Antibody Fv variants modelled against CutA

The target is the divalent-cation tolerance protein CutA from Xanthomonadaceae: MRSIPRKRRITLRSYVSASSLHVLFSTCPDADSADRIAHALLNERLAACVTQVPGVQSLYRWNGTIERSQEVQLLIKTWEDRLPDAIARLQALHPYELPEAVAVQASAGLPAYLDWVRAETRKES

The starting Fv, numbered sequentially along each chain, is: VH: QVQLQESGPGLVKPSETLSLTCTVSGGSVRGYIWSWIRQPPGKGLEWIGYIQSSGKTKYNPSLKSRVTISVDTAKNQFSLNLNSVTAADTAVYYCARIDEKIFRPKKRALWFAVWGQGTPVTVSS VL: DIVMTQSPLSLPVTPGEPASMSCRSSQSVVYDKGKIFLDWYLQKPGQSPQLLIYLGSKRFSGVSDRFSGSGSGTNFTLKISRVEAEDVGVYYCMQSIQLPLTFGPGTKVDIK

The two are predicted to dock like this:
């Protein structure tokens, strides 16, 4: 008997749980910093894929006013066991003092894609 | 292990243009801020200006009318041109990488994290 | 322009002893109640400057924990808990709260 039941299962078979894939969100002030961070995370196998979405605007309250920033959104696809190191590395590389670094857990995924993400994020020896 | 190396003529005649190049190795010029600083003999440090990856520049007002900083991403280099030099421009010239931290909404702290070895330039007839 | 001053301009030190030097700015280099835009550099004889302390008190990678930075507003201090022979050189402070970036005149540290 499995000692921990899986929460929500929507696939017939998965040897690699979709719940182990995470998408880590972060915004950058420009395309060059986004690209630099993306390459570092990929080269260090902290991410399998980094999607960069240009043309993003962020609105937030600061000292009683609504501020607007033009940004690039990163969608960082990684594996659960790499997420703490990925967040730490993202913070270390990020030009912002307090960057967005929020992860969401995937509830389902294409099994071959999940396998690929896991394989590409194994720690190098 | 980013390394910076200045190059250019060590002797420049008055009224001519001082041209220096900084070659970046062990990393890319993209995604960073690059700066020139100078130090007259036996004196302190003076910031000349910087260039961002976007091509946006900021110059010390004391030199602004005479200075141009540029980046060549294909050669992984950035350059300094200082027009109409006089004996007062005799100095050791350093290139440097600026690292930044951006505090919301738009306040940038900057520091010179990596320095070249410096190249002496004498302005003499 | 923010004018940076340093004292003393010359600081003779004895190895094994603590040392302290000051940096002052003509206006505040602190943002948003505690973000310090003040850095410290060491230029050893015959070498280029190297970063020691950034953001007022953070040690740069590879810098000995013998070095510490502190201060607020317009008054900042760099301390060396135990001076070593390799600490000889000129120490510069720099502010980045506004452009142009400006350095202090330096404190020259020598073994006496």
């Amino acid at each position: 008997m499995r000692s921990i039941p899986r929460k929500r299962r929507i696939t017939l078979r998965s040897y690699v749980s979709a719940s182990s894939l995470h998408v880590l969100f972060s915004t950058c002030p420009d395309a060059d910093s986004a690209d630099r961070i993306a390459h570092a995370l990929l080269n260090e196998r902290l991410a399998a894929c980094v999607t960069q979405v240009p043309g993003v605007q962020s609105l937030y309250r600061w000292n009683g006013t609504i501020e607007r920033s033009q940004e690039v959104q990163l969608l960082i696809k990684t594996w659960e066991d790499r997420l703490p190191d990925a967040i730490a590395r993202l913070q270390a590389l990020h030009p912002y003092e307090l960057p967005e670094a929020v992860a969401v857990q995937a509830s389902a995924g294409l099994p071959a894609y999940l396998d690929w993400v896991r394989a590409e994020t194994r720690k190098e020896s | 292990q980013v390394q910076l190396q200045e190059s250019g003529p060590g002797l420049v005649k008055p009224s001519e243009t001082l041209s220096l190049t900084c070659t970046v190795s062990g990393g890319s010029v993209r995604g960073y801020i690059w700066s020139w600083i100078r130090q007259p003999p036996g004196k302190g440090l003076e910031w000349i200006g910087y260039i961002q990856s976007s091509g946006k520049t900021k110059y010390n007002p004391s030199l602004k009318s005479r200075v141009t900083i540029s980046v060549d991403t294909a050669k992984n280099q950035f350059s300094l041109n200082l027009n109409s030099v006089t004996a007062a421009d005799t100095a050791v010239y350093y290139c440097a990488r600026i690292d930044e931290k951006i505090f919301r909404p738009k306040k940038r702290a900057l520091w010179f994290a990596v320095w070249g070895q410096g190249t002496p330039v004498t302005v003499s007839s | 322009d923010i004018v940076m001053t340093q004292s003393p301009l010359s600081l003779p030190v004895t190895p094994g002893e603590p040392a302290s030097m000051s940096c002052r700015s003509s206006q505040s280099v602190v943002y948003d109640k505690g973000k310090i835009f003040l850095d410290w550099y060491l230029q050893k004889p015959g070498q280029s400057p190297q970063l020691l302390i950034y953001l007022g008190s953070k040690r740069f990678s590879g810098v000995s924990d013998r070095f510490s930075g502190s201060g607020s507003g317009t008054n900042f201090t760099l301390k060396i808990s135990r001076v070593e022979a390799e600490d000889v050189g000129v120490y510069y402070c720099m502010q980045s709260i506004q452009l142009p970036l400006t350095f202090g005149p330096g404190t020259k540290v020598d073994i006496k």

All structures and binding outcomes here are computed, and none has been checked by experiment.

The first candidate, VH S53N/VL D32F, leaves predicted affinity about the same. VH Asn53 in CDR-H2 keeps the serine's contact with target Asp32 and adds a backbone hydrogen bond. VL Phe32 in CDR-L1 rests on target Trp62, which the aspartate only grazes, and VL Lys35 gains a salt bridge to target Glu97. The added contacts bring no evident benefit, so the starting design remains the parent sequence.

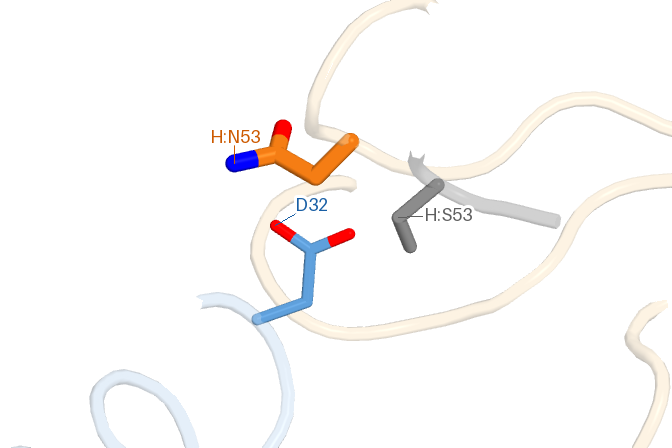
VH S53N beside target Asp32, with the old side chain gray, the new one orange and the target blue. Only one of the repeated predictions is pictured each time, with dashes for its possible hydrogen bonds; the description keeps to bonds found in a majority of the models.

VH R104K/P105G, in CDR-H3, is predicted to boost binding. VH Arg104 lies against target Tyr60, Trp62 and Tyr96 and pairs with target Glu71, whereas lysine keeps only the Trp62 contact. VH Gly105 trades the proline's packing and its backbone hydrogen bond to target Tyr60 for a backbone bond to target Glu67. VH Lys106 now reaches target Ser69 and the Arg68 backbone, and VL Asp32 settles against target Trp62. A more flexible loop may seat better here, although neither replacement can be credited alone. Both enter the parent sequence.

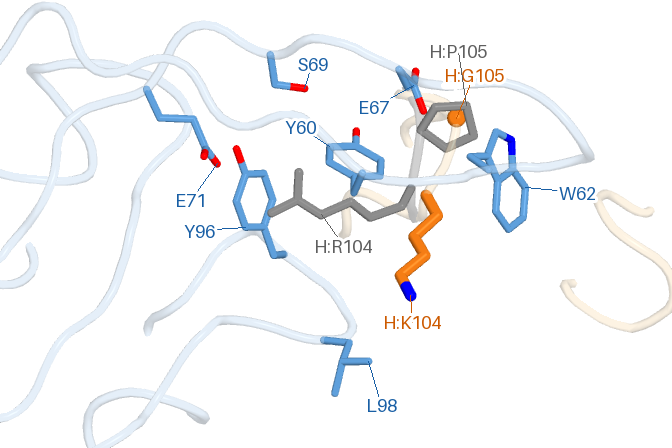
VH R104K/P105G among target residues including Tyr60, Trp62, Glu67 and Glu71.

Computed binding is essentially unchanged by VH E100I. Isoleucine touches target Pro95 as the CDR-H3 glutamate does, while VL Asp32 loses its contact with target Trp62. Hydrophobicity alone seems to add little here, and the replacement is dropped.

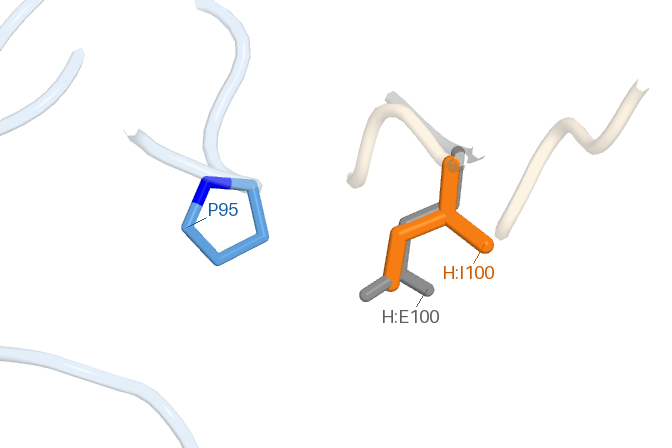
VH E100I next to target Pro95.

With VH S53G/I102M/VL D32E, predicted affinity decreases. VH Gly53 lacks the hydroxyl of the serine, which in the parent sequence hydrogen-bonds to target Asp32. VH Met102 preserves the isoleucine's packing on target Pro29, Pro95 and Tyr96 and its backbone bonds, and VL Glu32 adds a hydrogen bond to target Trp62. Elsewhere, VL Lys35 pairs with target Glu97 and VH Lys106 leaves target Ser69. The lost hydrogen bond or the greater flexibility of methionine could be responsible. None of the replacements is kept.

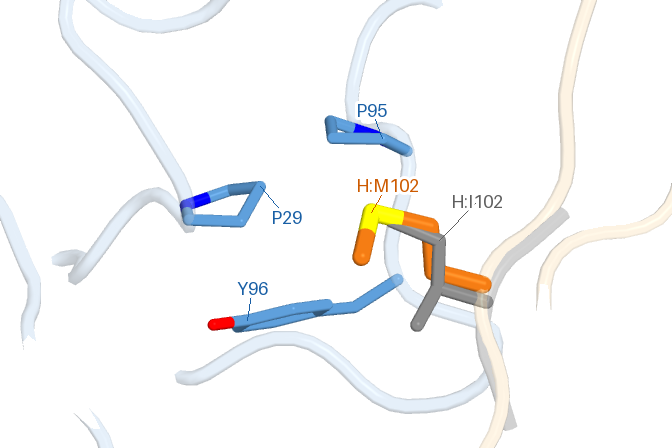
VH I102M with target Pro29, Pro95 and Tyr96.

The CDR-H1 replacement VH G31H is expected to help. Glycine offers only a backbone hydrogen bond to target Arg36. Histidine retains it, hydrogen-bonds to target Asp35 and lies along Asp35, Arg36 and His39 of the target helix. The polar ring probably fills unused surface, enough to outweigh a new close approach between the like charges of VH Glu100 and target Asp30. VH His31 is carried forward.

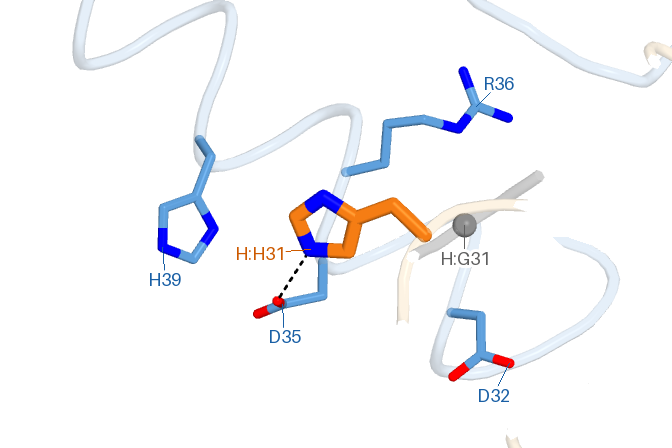
VH G31H with target Asp32, Asp35, Arg36 and His39.

VH R30Y/E100R/VL D32S makes no clear difference to computed binding. VH Tyr30 covers target Ala31, Asp32 and Asp35, a patch the arginine hardly reaches. VH Arg100 replaces the like-charge contact with salt bridges to target Asp30 and Asp32. VH Lys106 also meets target Glu67, and VL Lys35 pairs with target Glu97. However, VL Ser32 largely gives up the aspartate's contact with target Trp62, which may offset these gains. The parent sequence stands.

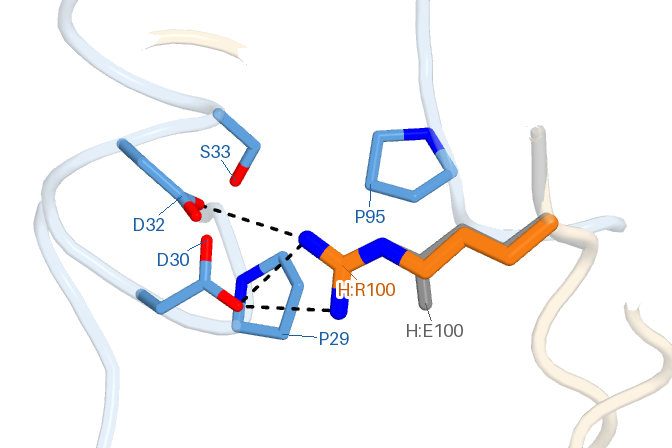
VH E100R near target Asp30, Asp32 and Pro95.

VH E100W/G105H is expected to hurt considerably. VH Trp100 ends the glutamate's like-charge contact but touches only target Pro95. VH His105 leans against target Trp62 and hydrogen-bonds to target Glu67, both only grazed by glycine in the current parent sequence, while VH Lys106 loses its bond to the target Arg68 backbone. New salt bridges from VH Arg30 to target Asp32 and from VL Lys35 to target Glu97 do not compensate. Bulk at either position may displace the loop, and neither replacement is kept.

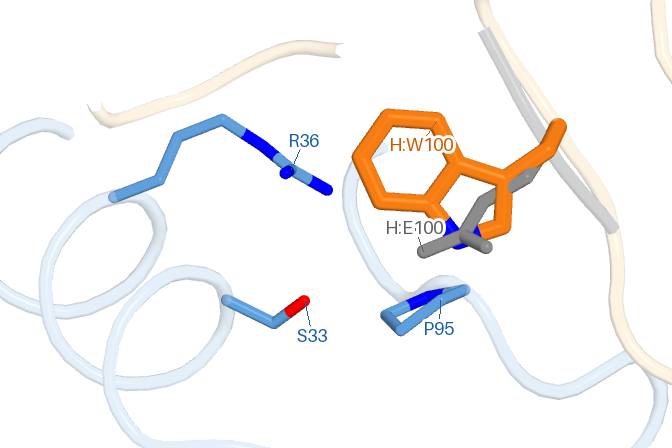
VH E100W with target Ser33, Arg36 and Pro95.

With VH R30Y/S54P/E100R, predicted affinity increases. VH Tyr30 again lies on target Asp32 and Asp35, and VH Arg100 again bridges target Asp30 and Asp32, a good charge match for this acidic patch. VH Pro54 makes no stable contact where serine brushes target Asp32, but nearby VH Gln52 now hydrogen-bonds to target Asp30 and Asp32. Proline may hold CDR-H2 in a suitable shape. Unlike VH R30Y/E100R/VL D32S, this candidate also retains VL Asp32, so the proline's contribution is not isolated. All three replacements join the parent sequence.

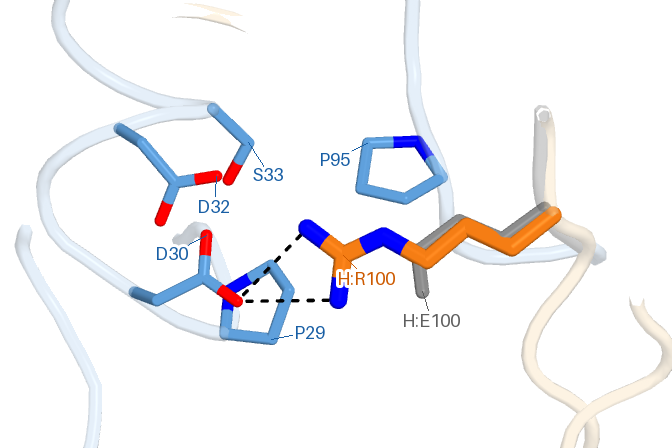
VH E100R with target Pro29, Asp30, Asp32, Ser33 and Pro95.

For VH R100G/K101V/I102A, computed binding goes down sharply. In the parent sequence, VH Arg100 supplies salt bridges, VH Lys101 bonds to the backbone of target His94, and VH Ile102 sits on target Pro29, Pro95 and Tyr96. The candidate cannot be placed reliably on the target, so its contacts are unknown. Shortening these adjacent side chains plausibly removes the core of the interface, and the candidate is discarded.

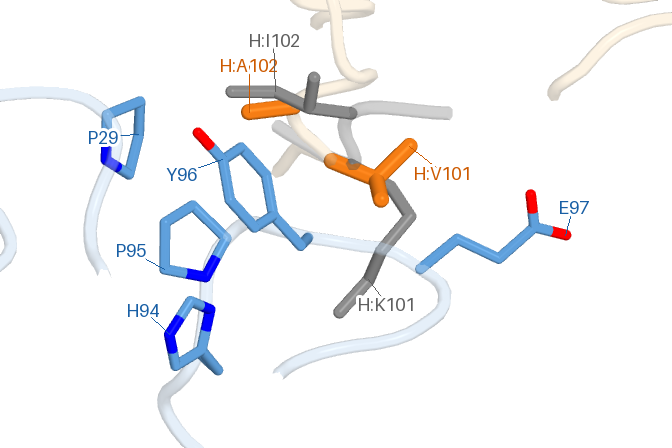
VH K101V/I102A with target Pro29, His94, Pro95, Tyr96 and Glu97.

VH Y30H/I102P/K104L is predicted to diminish binding greatly. No dependable complex emerges, leaving the fate of the VH Tyr30 and Lys104 contacts unknown. VH Ile102 pairs its backbone with those of target Pro95 and Glu97, and proline, lacking an amide hydrogen, could break that pairing. The parent sequence is retained.

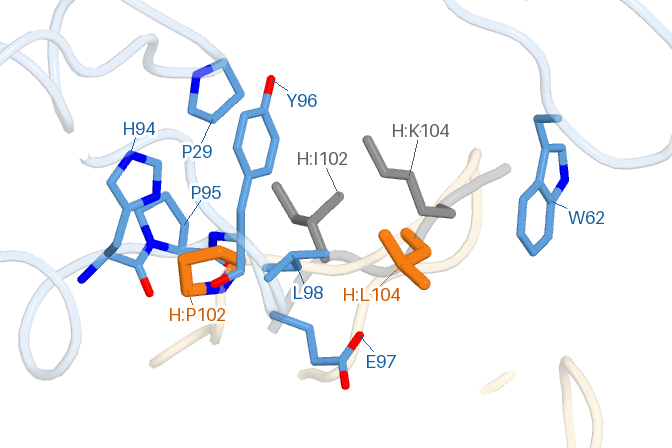
VH I102P/K104L laid onto the parent pose, with target Pro29, Trp62, Pro95 and Glu97.

With VH Y30S/Y32W/R100T, predicted affinity decreases steeply, and the candidate is not kept. VH Ser30 loses most of the tyrosine's packing, VH Thr100 forms none of the arginine's salt bridges, and VH Gln52 lets go of target Asp32. VH Trp32 rests on target Arg36 as tyrosine does, so disengagement from the acidic patch is the likelier cause.

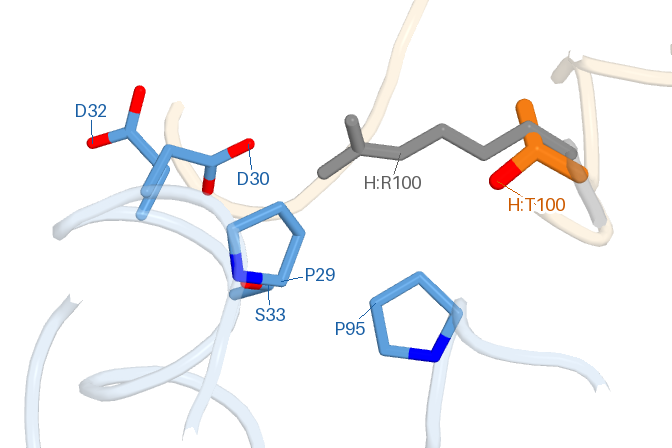
VH R100T near target Asp30, Asp32 and Pro95.

VH H31R/F103R/K106S is expected to hurt severely. It replaces the histidine on the target helix, the phenylalanine against target Glu97 and the lysine along target Glu67 to Ser69. The modelled placement is too uncertain to apportion the loss, though VH Arg31 might be repelled by target Arg36. The candidate is set aside.

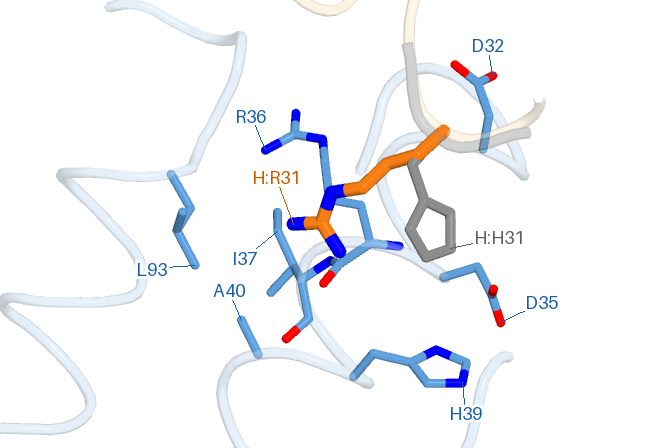
VH H31R laid onto the parent pose, with target Asp35, Arg36 and His39.

With VH G105Y, computed binding goes down markedly. Glycine bonds through its backbone to target Glu67, whereas the tyrosine candidate finds no reliable position. The loop may have no room for a ring, and glycine stays.

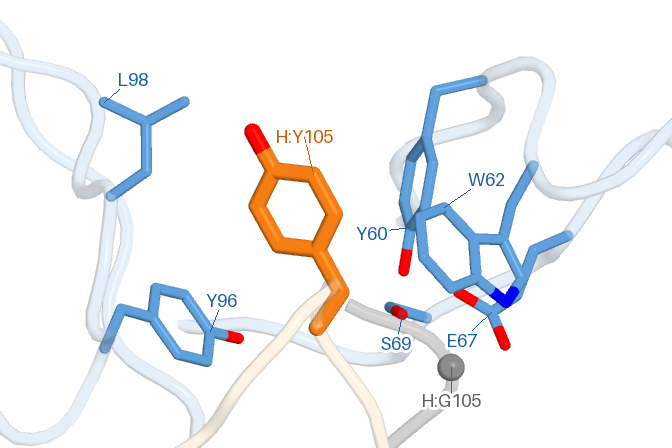
VH G105Y laid onto the parent pose, with target Tyr60, Trp62 and Glu67.

VH G105L is also predicted to diminish binding greatly and is dropped. Leucine touches target Trp62 and Glu67, but the backbone bond to Glu67 disappears, as does the VH Lys106 contact with that residue. Together with the proline, histidine and tyrosine results, this suggests that backbone freedom matters more here than packing.

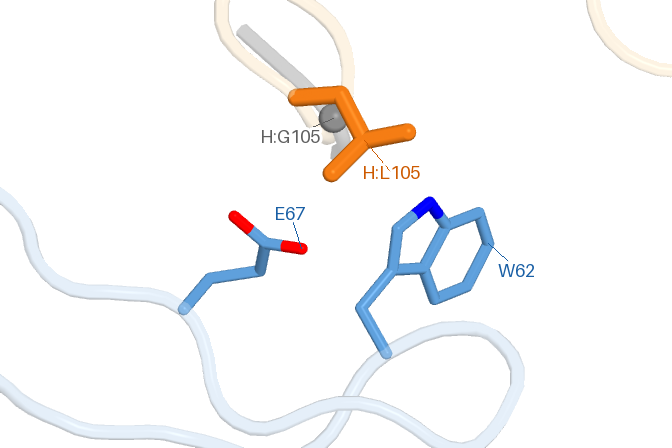
VH G105L beside target Trp62 and Glu67.

For VH Q52V/R100Y, predicted affinity decreases substantially. VH Val52 cannot make the glutamine's hydrogen bonds to target Asp30 and Asp32, and VH Tyr100 keeps the contact with target Pro95 but not the salt bridges. New packing of VH Lys101 on target Tyr96 apparently cannot replace these polar bonds, and the parent sequence is unchanged.

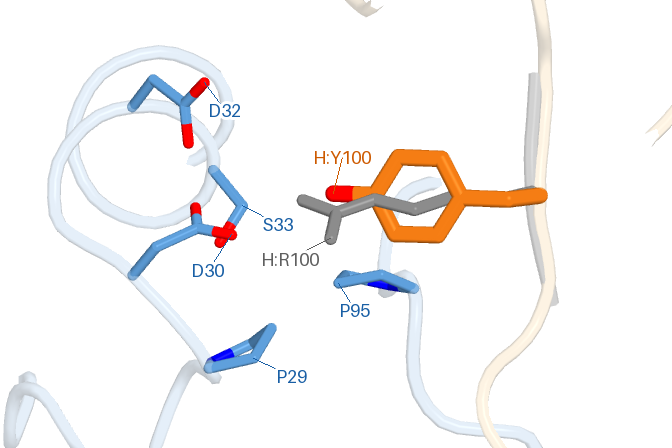
VH R100Y with target Asp30, Asp32 and Pro95.

The reversion VH H31G sends computed binding far down. Of the histidine's contacts, only the backbone bond to target Arg36 survives, and VH Gln52 and Arg100 both lose their bonds to target Asp32. Histidine thus appears to steady its neighbours as well, and it is retained.

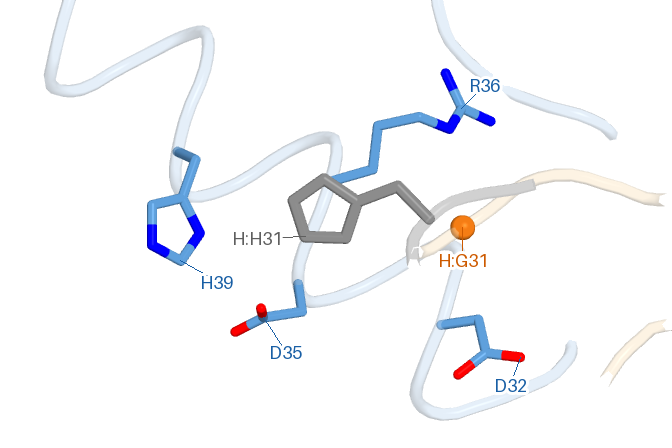
VH H31G with target Asp32, Asp35, Arg36 and His39.

The best design carries VH R30Y/G31H/S54P/E100R/R104K/P105G with VL unchanged, and has a confidently modelled interface and far better predicted binding than the start: VH: QVQLQESGPGLVKPSETLSLTCTVSGGSVYHYIWSWIRQPPGKGLEWIGYIQSPGKTKYNPSLKSRVTISVDTAKNQFSLNLNSVTAADTAVYYCARIDRKIFKGKKRALWFAVWGQGTPVTVSS VL: DIVMTQSPLSLPVTPGEPASMSCRSSQSVVYDKGKIFLDWYLQKPGQSPQLLIYLGSKRFSGVSDRFSGSGSGTNFTLKISRVEAEDVGVYYCMQSIQLPLTFGPGTKVDIK

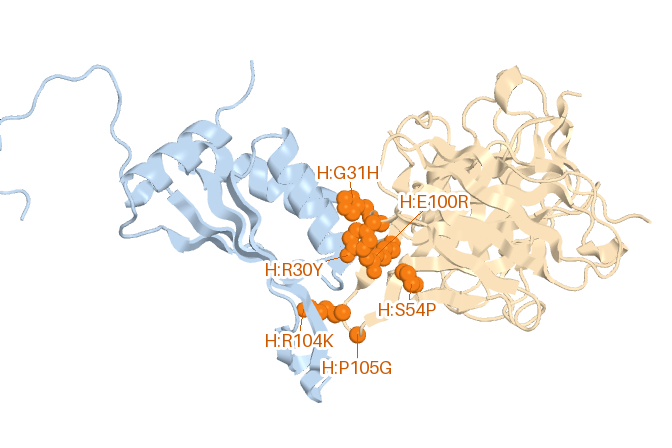
The final complex, with the target pale blue, the Fv pale orange and the changed side chains as orange spheres.

The predictions favor a binder that engages three parts of CutA. At the acidic patch and helix spanning target Asp30 to His39, they favor histidine at VH 31, whose benefit appears in isolation. They also favor a positive charge at VH 100, a hydrogen-bonding side chain at VH 52, and tyrosine and proline at VH 30 and 54, all supported only in combination. At the target loop from His94 to Glu97, they favor keeping VH Lys101, Ile102 and Phe103, with Ile102 providing hydrophobic packing and backbone pairing. At the strands bearing target Trp62 and Glu67 to Ser69, they favor glycine at VH 105 between two lysines, with VL Asp32 against the tryptophan. They disfavor bulk at VH 105, loss of the VH 31 ring, and combinations that remove the partners of the target aspartates or place alanine or proline at VH 102.